The target was a glutaredoxin domain-containing protein from a Bdellovibrionales bacterium.

Target sequence: MDQSVANRQSRRRVWTSEEIRSKVESSKVVLFTKGTKEQPRCGFSERAFVELEPWSSEVEVINVCEDSSIIPALRSVVGRKALPLVSVDGTFHSCSDDLPKMLESGELRHQVEKVFSKN

Starting nanobody, numbered sequentially along its chain: QVQLQESGGGLEQPGGSLRLSCATSGVTGEIFYTGWYRQAPGKQRELVATFFRSGNTDYADFVEGRFTISRDNAKNTVYLQMNGLRPEDTAVYYCHAVEYIPEARILNDYWGQGTQVTVSS

Co-folded model of the target and the binder:
Amino acid sequence: MDQSVANRQSRRRVWTSEEIRSKVESSKVVLFTKGTKEQPRCGFSERAFVELEPWSSEVEVINVCEDSSIIPALRSVVGRKALPLVSVDGTFHSCSDDLPKMLESGELRHQVEKVFSKN
Amino acid sequence: QVQLQESGGGLEQPGGSLRLSCATSGVTGEIFYTGWYRQAPGKQRELVATFFRSGNTDYADFVEGRFTISRDNAKNTVYLQMNGLRPEDTAVYYCHAVEYIPEARILNDYWGQGTQVTVSS
Repeated sequence: MDQSVANRQSRRRVWTSEEIRSKVESSKVVLFTKGTKEQPRCGFSERAFVELEPWSSEVEVINVCEDSSIIPALRSVVGRKALPLVSVDGTFHSCSDDLPKMLESGELRHQVEKVFSKN
Repeated sequence: QVQLQESGGGLEQPGGSLRLSCATSGVTGEIFYTGWYRQAPGKQRELVATFFRSGNTDYADFVEGRFTISRDNAKNTVYLQMNGLRPEDTAVYYCHAVEYIPEARILNDYWGQGTQVTVSS
């Protein structure tokens, strides 16, 4: 069988639950999203980008479309959650849980402002 | 600064249609999105629809495909076409916009005065 395919796959870092936790621990705010700020794939992702724009240089953005291993790794940490998903100081907020209300009310901005102002 | 003027509300029969308009003026930054909220007496304000700068749109689940949000850039106006109206759609509808001021790195929220939509029971 073709060893070149296996070698190509082994050259990439595969996302694991450990890498997810490392990102969440090393960055005060982490946004997991489908798409980029310039080309958001849906209105929920775009709203999250908008609400975080004041801190865009400090927010870690992970576009799950860039690597097929990201979603399985993320699920191993938080379970099945709808994207976008935001970690604020290690606490996860997802579109299947409380994130829509936080985006609609401006609560996400307030929590993120508090997190970055303490720094 | 940014001013939002709603219009197009009124009284309608179940199954009827209305088109709400939200004209925007006074923008100094960039409008990232404009949308509609509604509030019935004794209830919390709830999001209805959003039109993003990208052209993406979002709708609340209760809309169930009956409403369409759109934008006319030449008129700086966002519309909410409301079809299949139901008595539970009765509420004051508020236009909402978020402006970003890049130099200050600030988001500003603006609200219109509201327009009443009443659907007879």

All structures and outcomes here are computed predictions, not laboratory measurements.

## Round 1: D58N and P102R

Next to the starting design, the D58N and P102R variant was predicted to bind better. In the binder's CDR3, P102 had made no lasting contact, whereas R102 formed a salt bridge with target E53. In CDR2, N58 still lay against target G43 but lost aspartate's hydrogen bond to the F44 backbone. Binder Y37 also gained a hydrogen bond to target R47. The new charge pair plausibly helped, though neither substitution was tested alone. Both were carried forward.

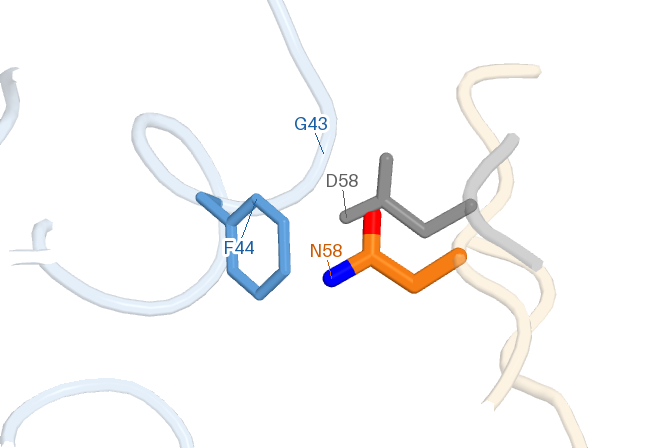
D58N beside target G43 and F44, with the old side chain in gray, the new one in orange and target residues in blue. Here and below, any dashes link polar atoms that lie close in one sampled model; the text follows the consensus of the predictions, so the two can differ.

## Round 2: S54N and R102V

With S54N and R102V, predicted recognition of the target deteriorated sharply. Binder S54 had hydrogen-bonded to target E46 through both backbone and side chain, and valine could not replace R102's salt bridge to target E53. The variant could not be placed reliably on the target, so its contacts were unknown. The round 1 design stayed.

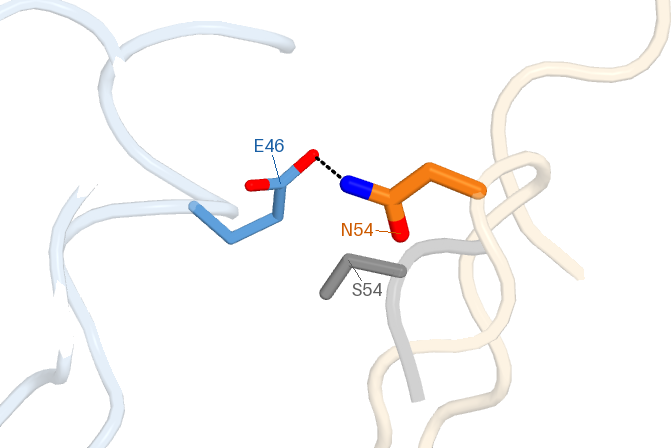
S54N beside target E46.

## Round 3: T57D and Y100S

When T57D and Y100S were made, modelled binding went down steeply. Binder T57 had only grazed target G43, while the ring of Y100 rested on target E53 and P54. No dependable complex emerged. Shrinking that ring to a serine seemed the likelier cause, although the added negative charge may also have mattered.

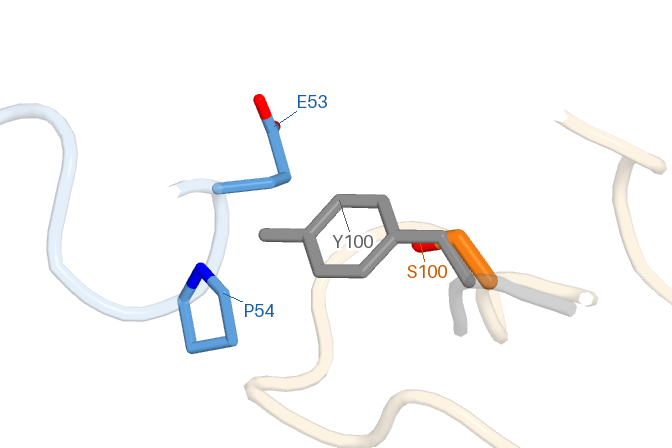
Y100S with target E53 and P54.

## Round 4: F32L and Y100R

Incorporating F32L and Y100R greatly reduced predicted affinity. Binder F32 had covered target V50 and E53, adjoining the patch under Y100. Removing both aromatic rings may have stripped away too much flat packing surface, but the resulting structure was too uncertain to show it.

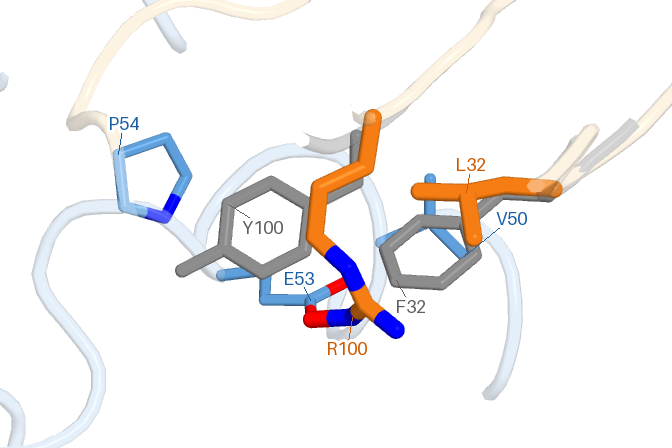
F32L and Y100R near target V50, E53 and P54.

## Round 5: T57H and N58W

Versus the best design so far, T57H with N58W was predicted to bind worse. Binder H57 found no stable contact, and W58 leaned on target F44 instead of G43. Nearby, binder S54 lost its backbone hydrogen bond to target E46, and N56 came away from target C42. The bulkier side chains may have nudged CDR2 out of place.

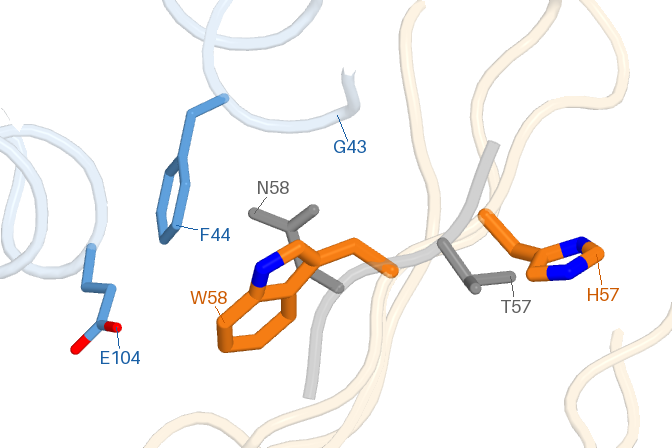
N58W and T57H with target G43, F44 and E104.

## Round 6: F52A and L107V

Next to the best design so far, the F52A and L107V variant bound far worse in the prediction. Binder F52 had sat against target G43, E46 and R47, and L107 had spanned target V50, E51, P54 and R109. Both replacements were smaller and probably left gaps, though no trustworthy arrangement was found.

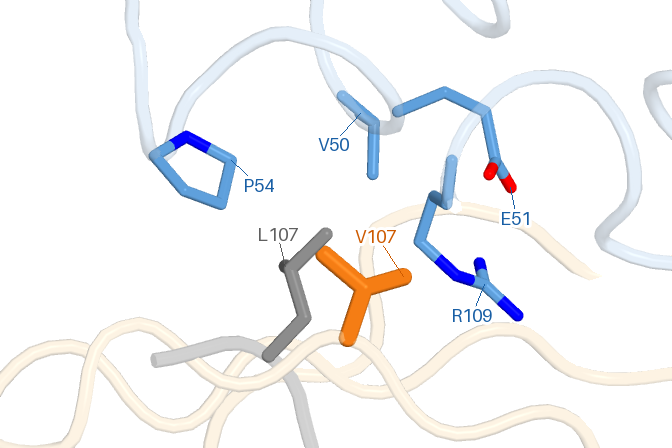
L107V among target V50, E51, P54 and R109.

## Round 7: Y33K and D109R

Once Y33K and D109R were introduced, computed recognition deteriorated severely. Binder Y33 had hydrogen-bonded to target R47 and E51, and binder D109 had formed a salt bridge with the target's R109. The new contacts were unresolved, but positive charges facing those target arginines could well have been repelled.

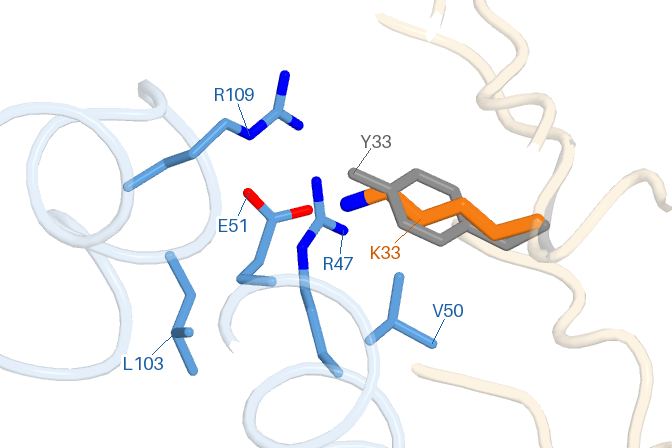
Y33K, with the variant laid onto the earlier design's pose, near target R47, V50, E51, L103 and R109.

## Round 8: Y100K

When Y100K was made alone, predicted binding fell a long way, leaving no credible binding geometry. A lysine might look like a natural partner for target E53, but the tyrosine had been packing against that residue and P54. Aromatic rings stack well on proline, and a flexible charged chain was apparently a poor stand-in.

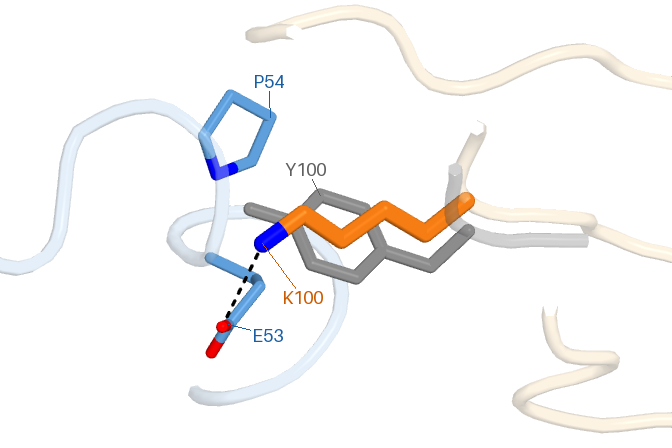
Y100K beside target E53 and P54.

## Round 9: F32I and R102V

Incorporating F32I and R102V cut expected affinity substantially. Binder I32 still touched target V50 but no longer reached E53, and V102 gave up the salt bridge to E53. Elsewhere, binder R53 paired with that glutamate, and Y33 and F52 gained some packing. Those gains apparently fell short, as CDR2 also lost its packing against target G43 and C42 and its backbone hydrogen bond to E46.

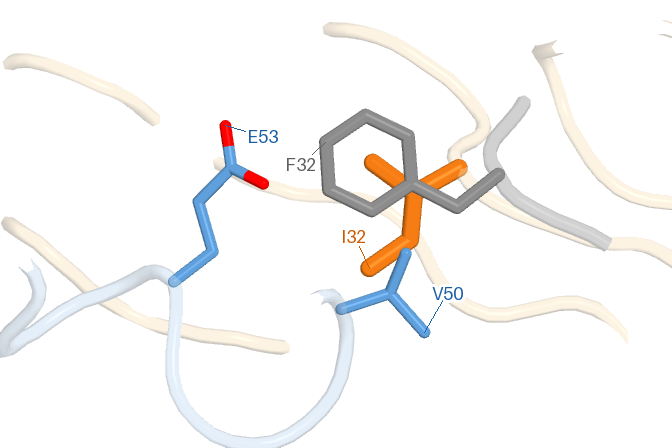
F32I with target V50 and E53.

## Round 10: L107G

Versus the best design so far, still that of round 1, L107G was predicted to bind far worse. Glycine removed the side chain that had reached target V50, E51, P54 and R109, and the binder had no well-defined position. Lost packing and a floppier CDR3 were both plausible causes.

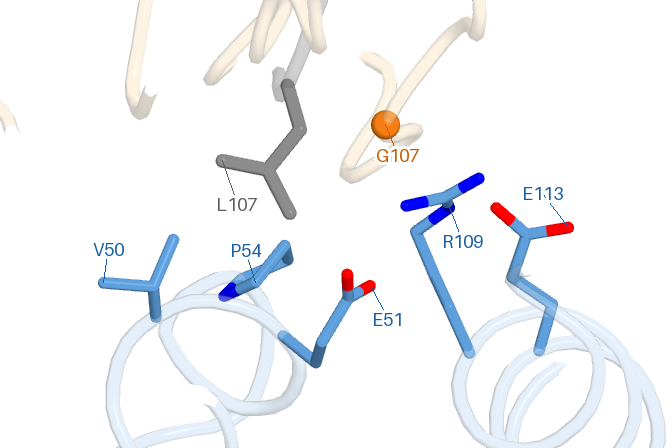
L107G near target V50, E51, P54, R109 and E113.

## Round 11: Y33L

Next to the best design so far, the Y33L variant was modelled as binding better. Leucine kept the packing against target R47 and V50 while giving up tyrosine's hydrogen bonds to R47 and E51. Binder F52 gained contact with target V50, although binder T50, S54 and N56 each lost an interaction. The contacts alone did not explain the gain, but suggested that nonpolar fit mattered more at position 33 than hydrogen bonding. Y33L was kept.

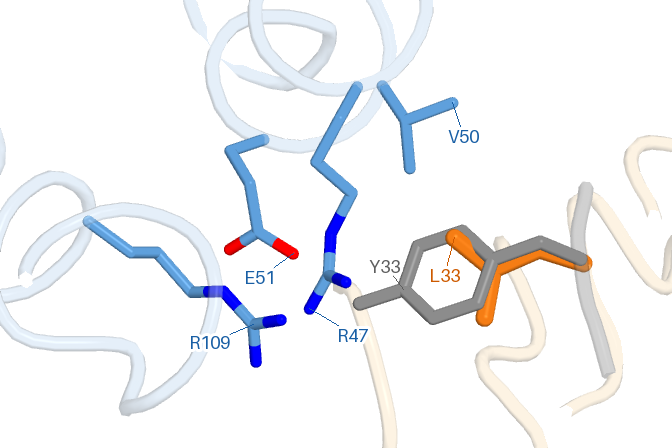
Y33L among target R47, V50, E51 and R109.

## Round 12: F52E and R102K

With F52E and R102K, predicted recognition deteriorated drastically, and the complex was too uncertain to read. Lysine preserved the charge that had paired with target E53. Glutamate, however, replaced a ring lying across target G43, E46, R47 and V50. Losing that ring while putting an acid near E46 was probably the larger problem.

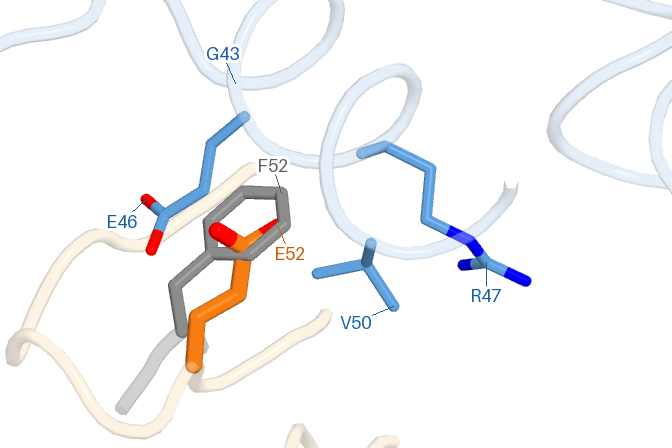
F52E with target G43, E46, R47 and V50.

## Round 13: Y100Q

When Y100Q was made, computed binding dropped heavily. Glutamine only brushed target E53 and P54, where tyrosine had packed against them. Since a neutral replacement fared badly too, the missing ring offered a common explanation for the serine, arginine, lysine and glutamine results.

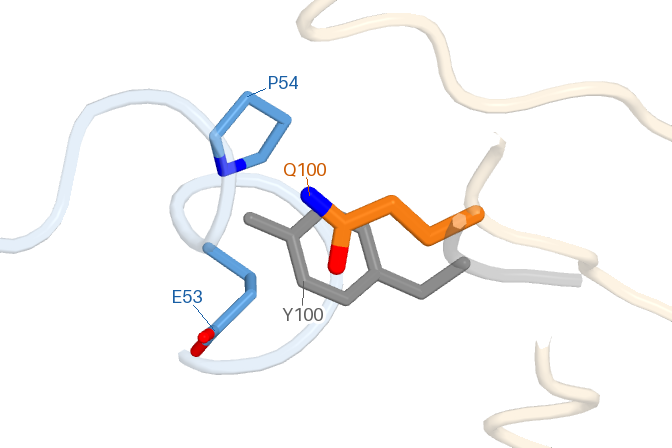
Y100Q beside target E53 and P54.

## Round 14: F32M and N56S

Incorporating F32M and N56S left predicted affinity about the same. Binder M32 covered target V50 and E53 as phenylalanine had, and S56 preserved the hydrogen bond to target E46. Position 32 may therefore need reach more than aromaticity. With no clear gain, the round 11 design remained the best design so far.

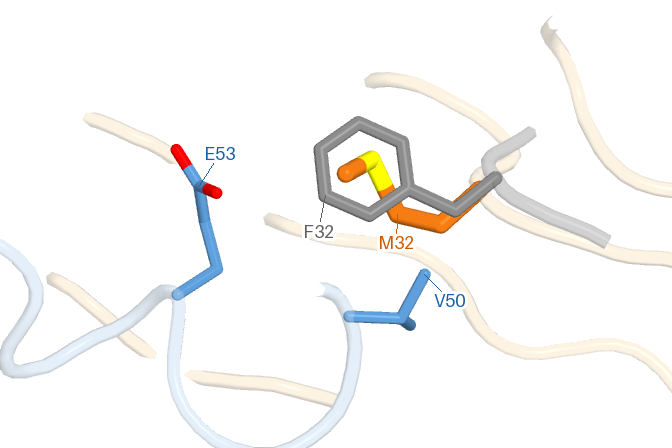
F32M near target V50 and E53.

## Round 15: L107Y

Versus the best design so far, L107Y was expected to bind far worse. The leucine had been nestled against target E51, P54 and R109. A broad, rigid ring may not have fitted there, though without a reliable structure this remained a guess.

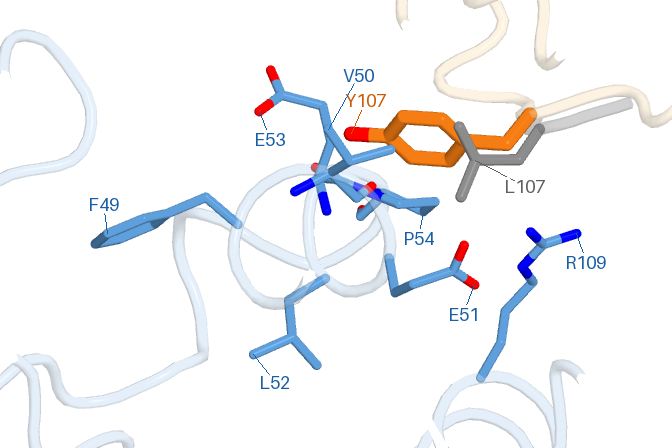
L107Y, with the variant laid onto the earlier design's pose, near target F49, V50, E51, L52, E53, P54 and R109.

## Round 16: N58I and L107R

Next to the best design so far, the N58I and L107R variant was predicted to bind better. Binder I58 kept contact with target G43 and added F44. R107 formed a salt bridge with target E51 and lay against R109, despite the nearby positive charges of target R47 and R109.

The binder also shifted. Its S54 regained the backbone hydrogen bond to target E46 and its N56 bonded to the target's P40 backbone, while its R102 lost the salt bridge to target E53 and its R105 left target P54. Either substitution, or the shift accompanying them, could have been responsible for the gain. Both were kept.

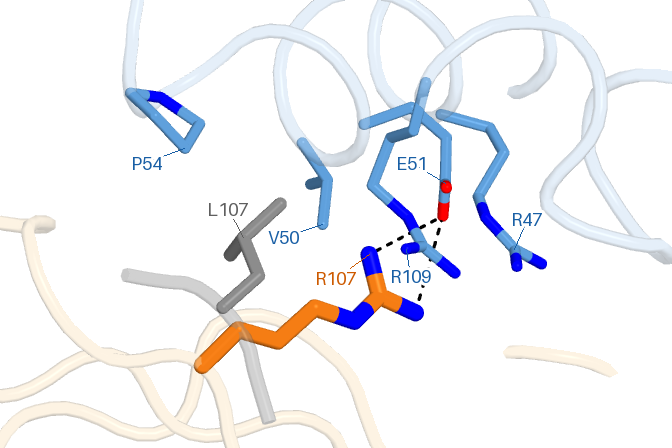
L107R among target R47, V50, E51, P54 and R109.

## What this target wants

The best design overall carried Y33L, D58I, P102R and L107R relative to the start. It was predicted to bind far better than the starting nanobody, with a confidently modelled interface.

Final sequence: QVQLQESGGGLEQPGGSLRLSCATSGVTGEIFLTGWYRQAPGKQRELVATFFRSGNTIYADFVEGRFTISRDNAKNTVYLQMNGLRPEDTAVYYCHAVEYIREARIRNDYWGQGTQVTVSS

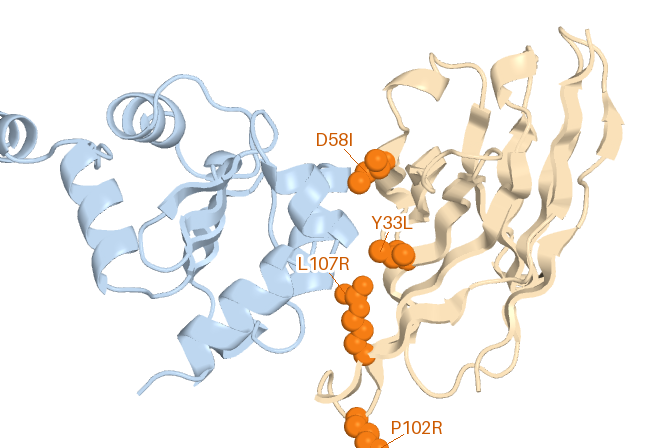
The final complex, with the target in pale blue, the binder in pale orange and the side chains that differ from the start as orange spheres.

The predictions favor a binder that packs along the target helix from G43 to E51 and the adjoining E53 and P54. The clearest preference is for tyrosine at binder position 100, against P54. They also favor leucine over tyrosine at 33, against target R47. Paired substitutions give weaker support for phenylalanine at 52, phenylalanine or methionine at 32, and a moderately sized nonpolar residue such as isoleucine at 58.

Around that core, the favored designs keep small hydrogen-bonding side chains at binder positions 54 and 56, facing target E46. Position 107 takes leucine or, alongside I58, an arginine that reaches target E51. Arginine at 102 was present in every improved design, though its salt bridge did not persist.

The predictions argue against replacing the binder's rings at 52 and 100 with small or polar side chains, crowding 57 and 58, or putting glycine or tyrosine at 107. They also disfavor making 33 and 109 positive together, opposite the target's arginines.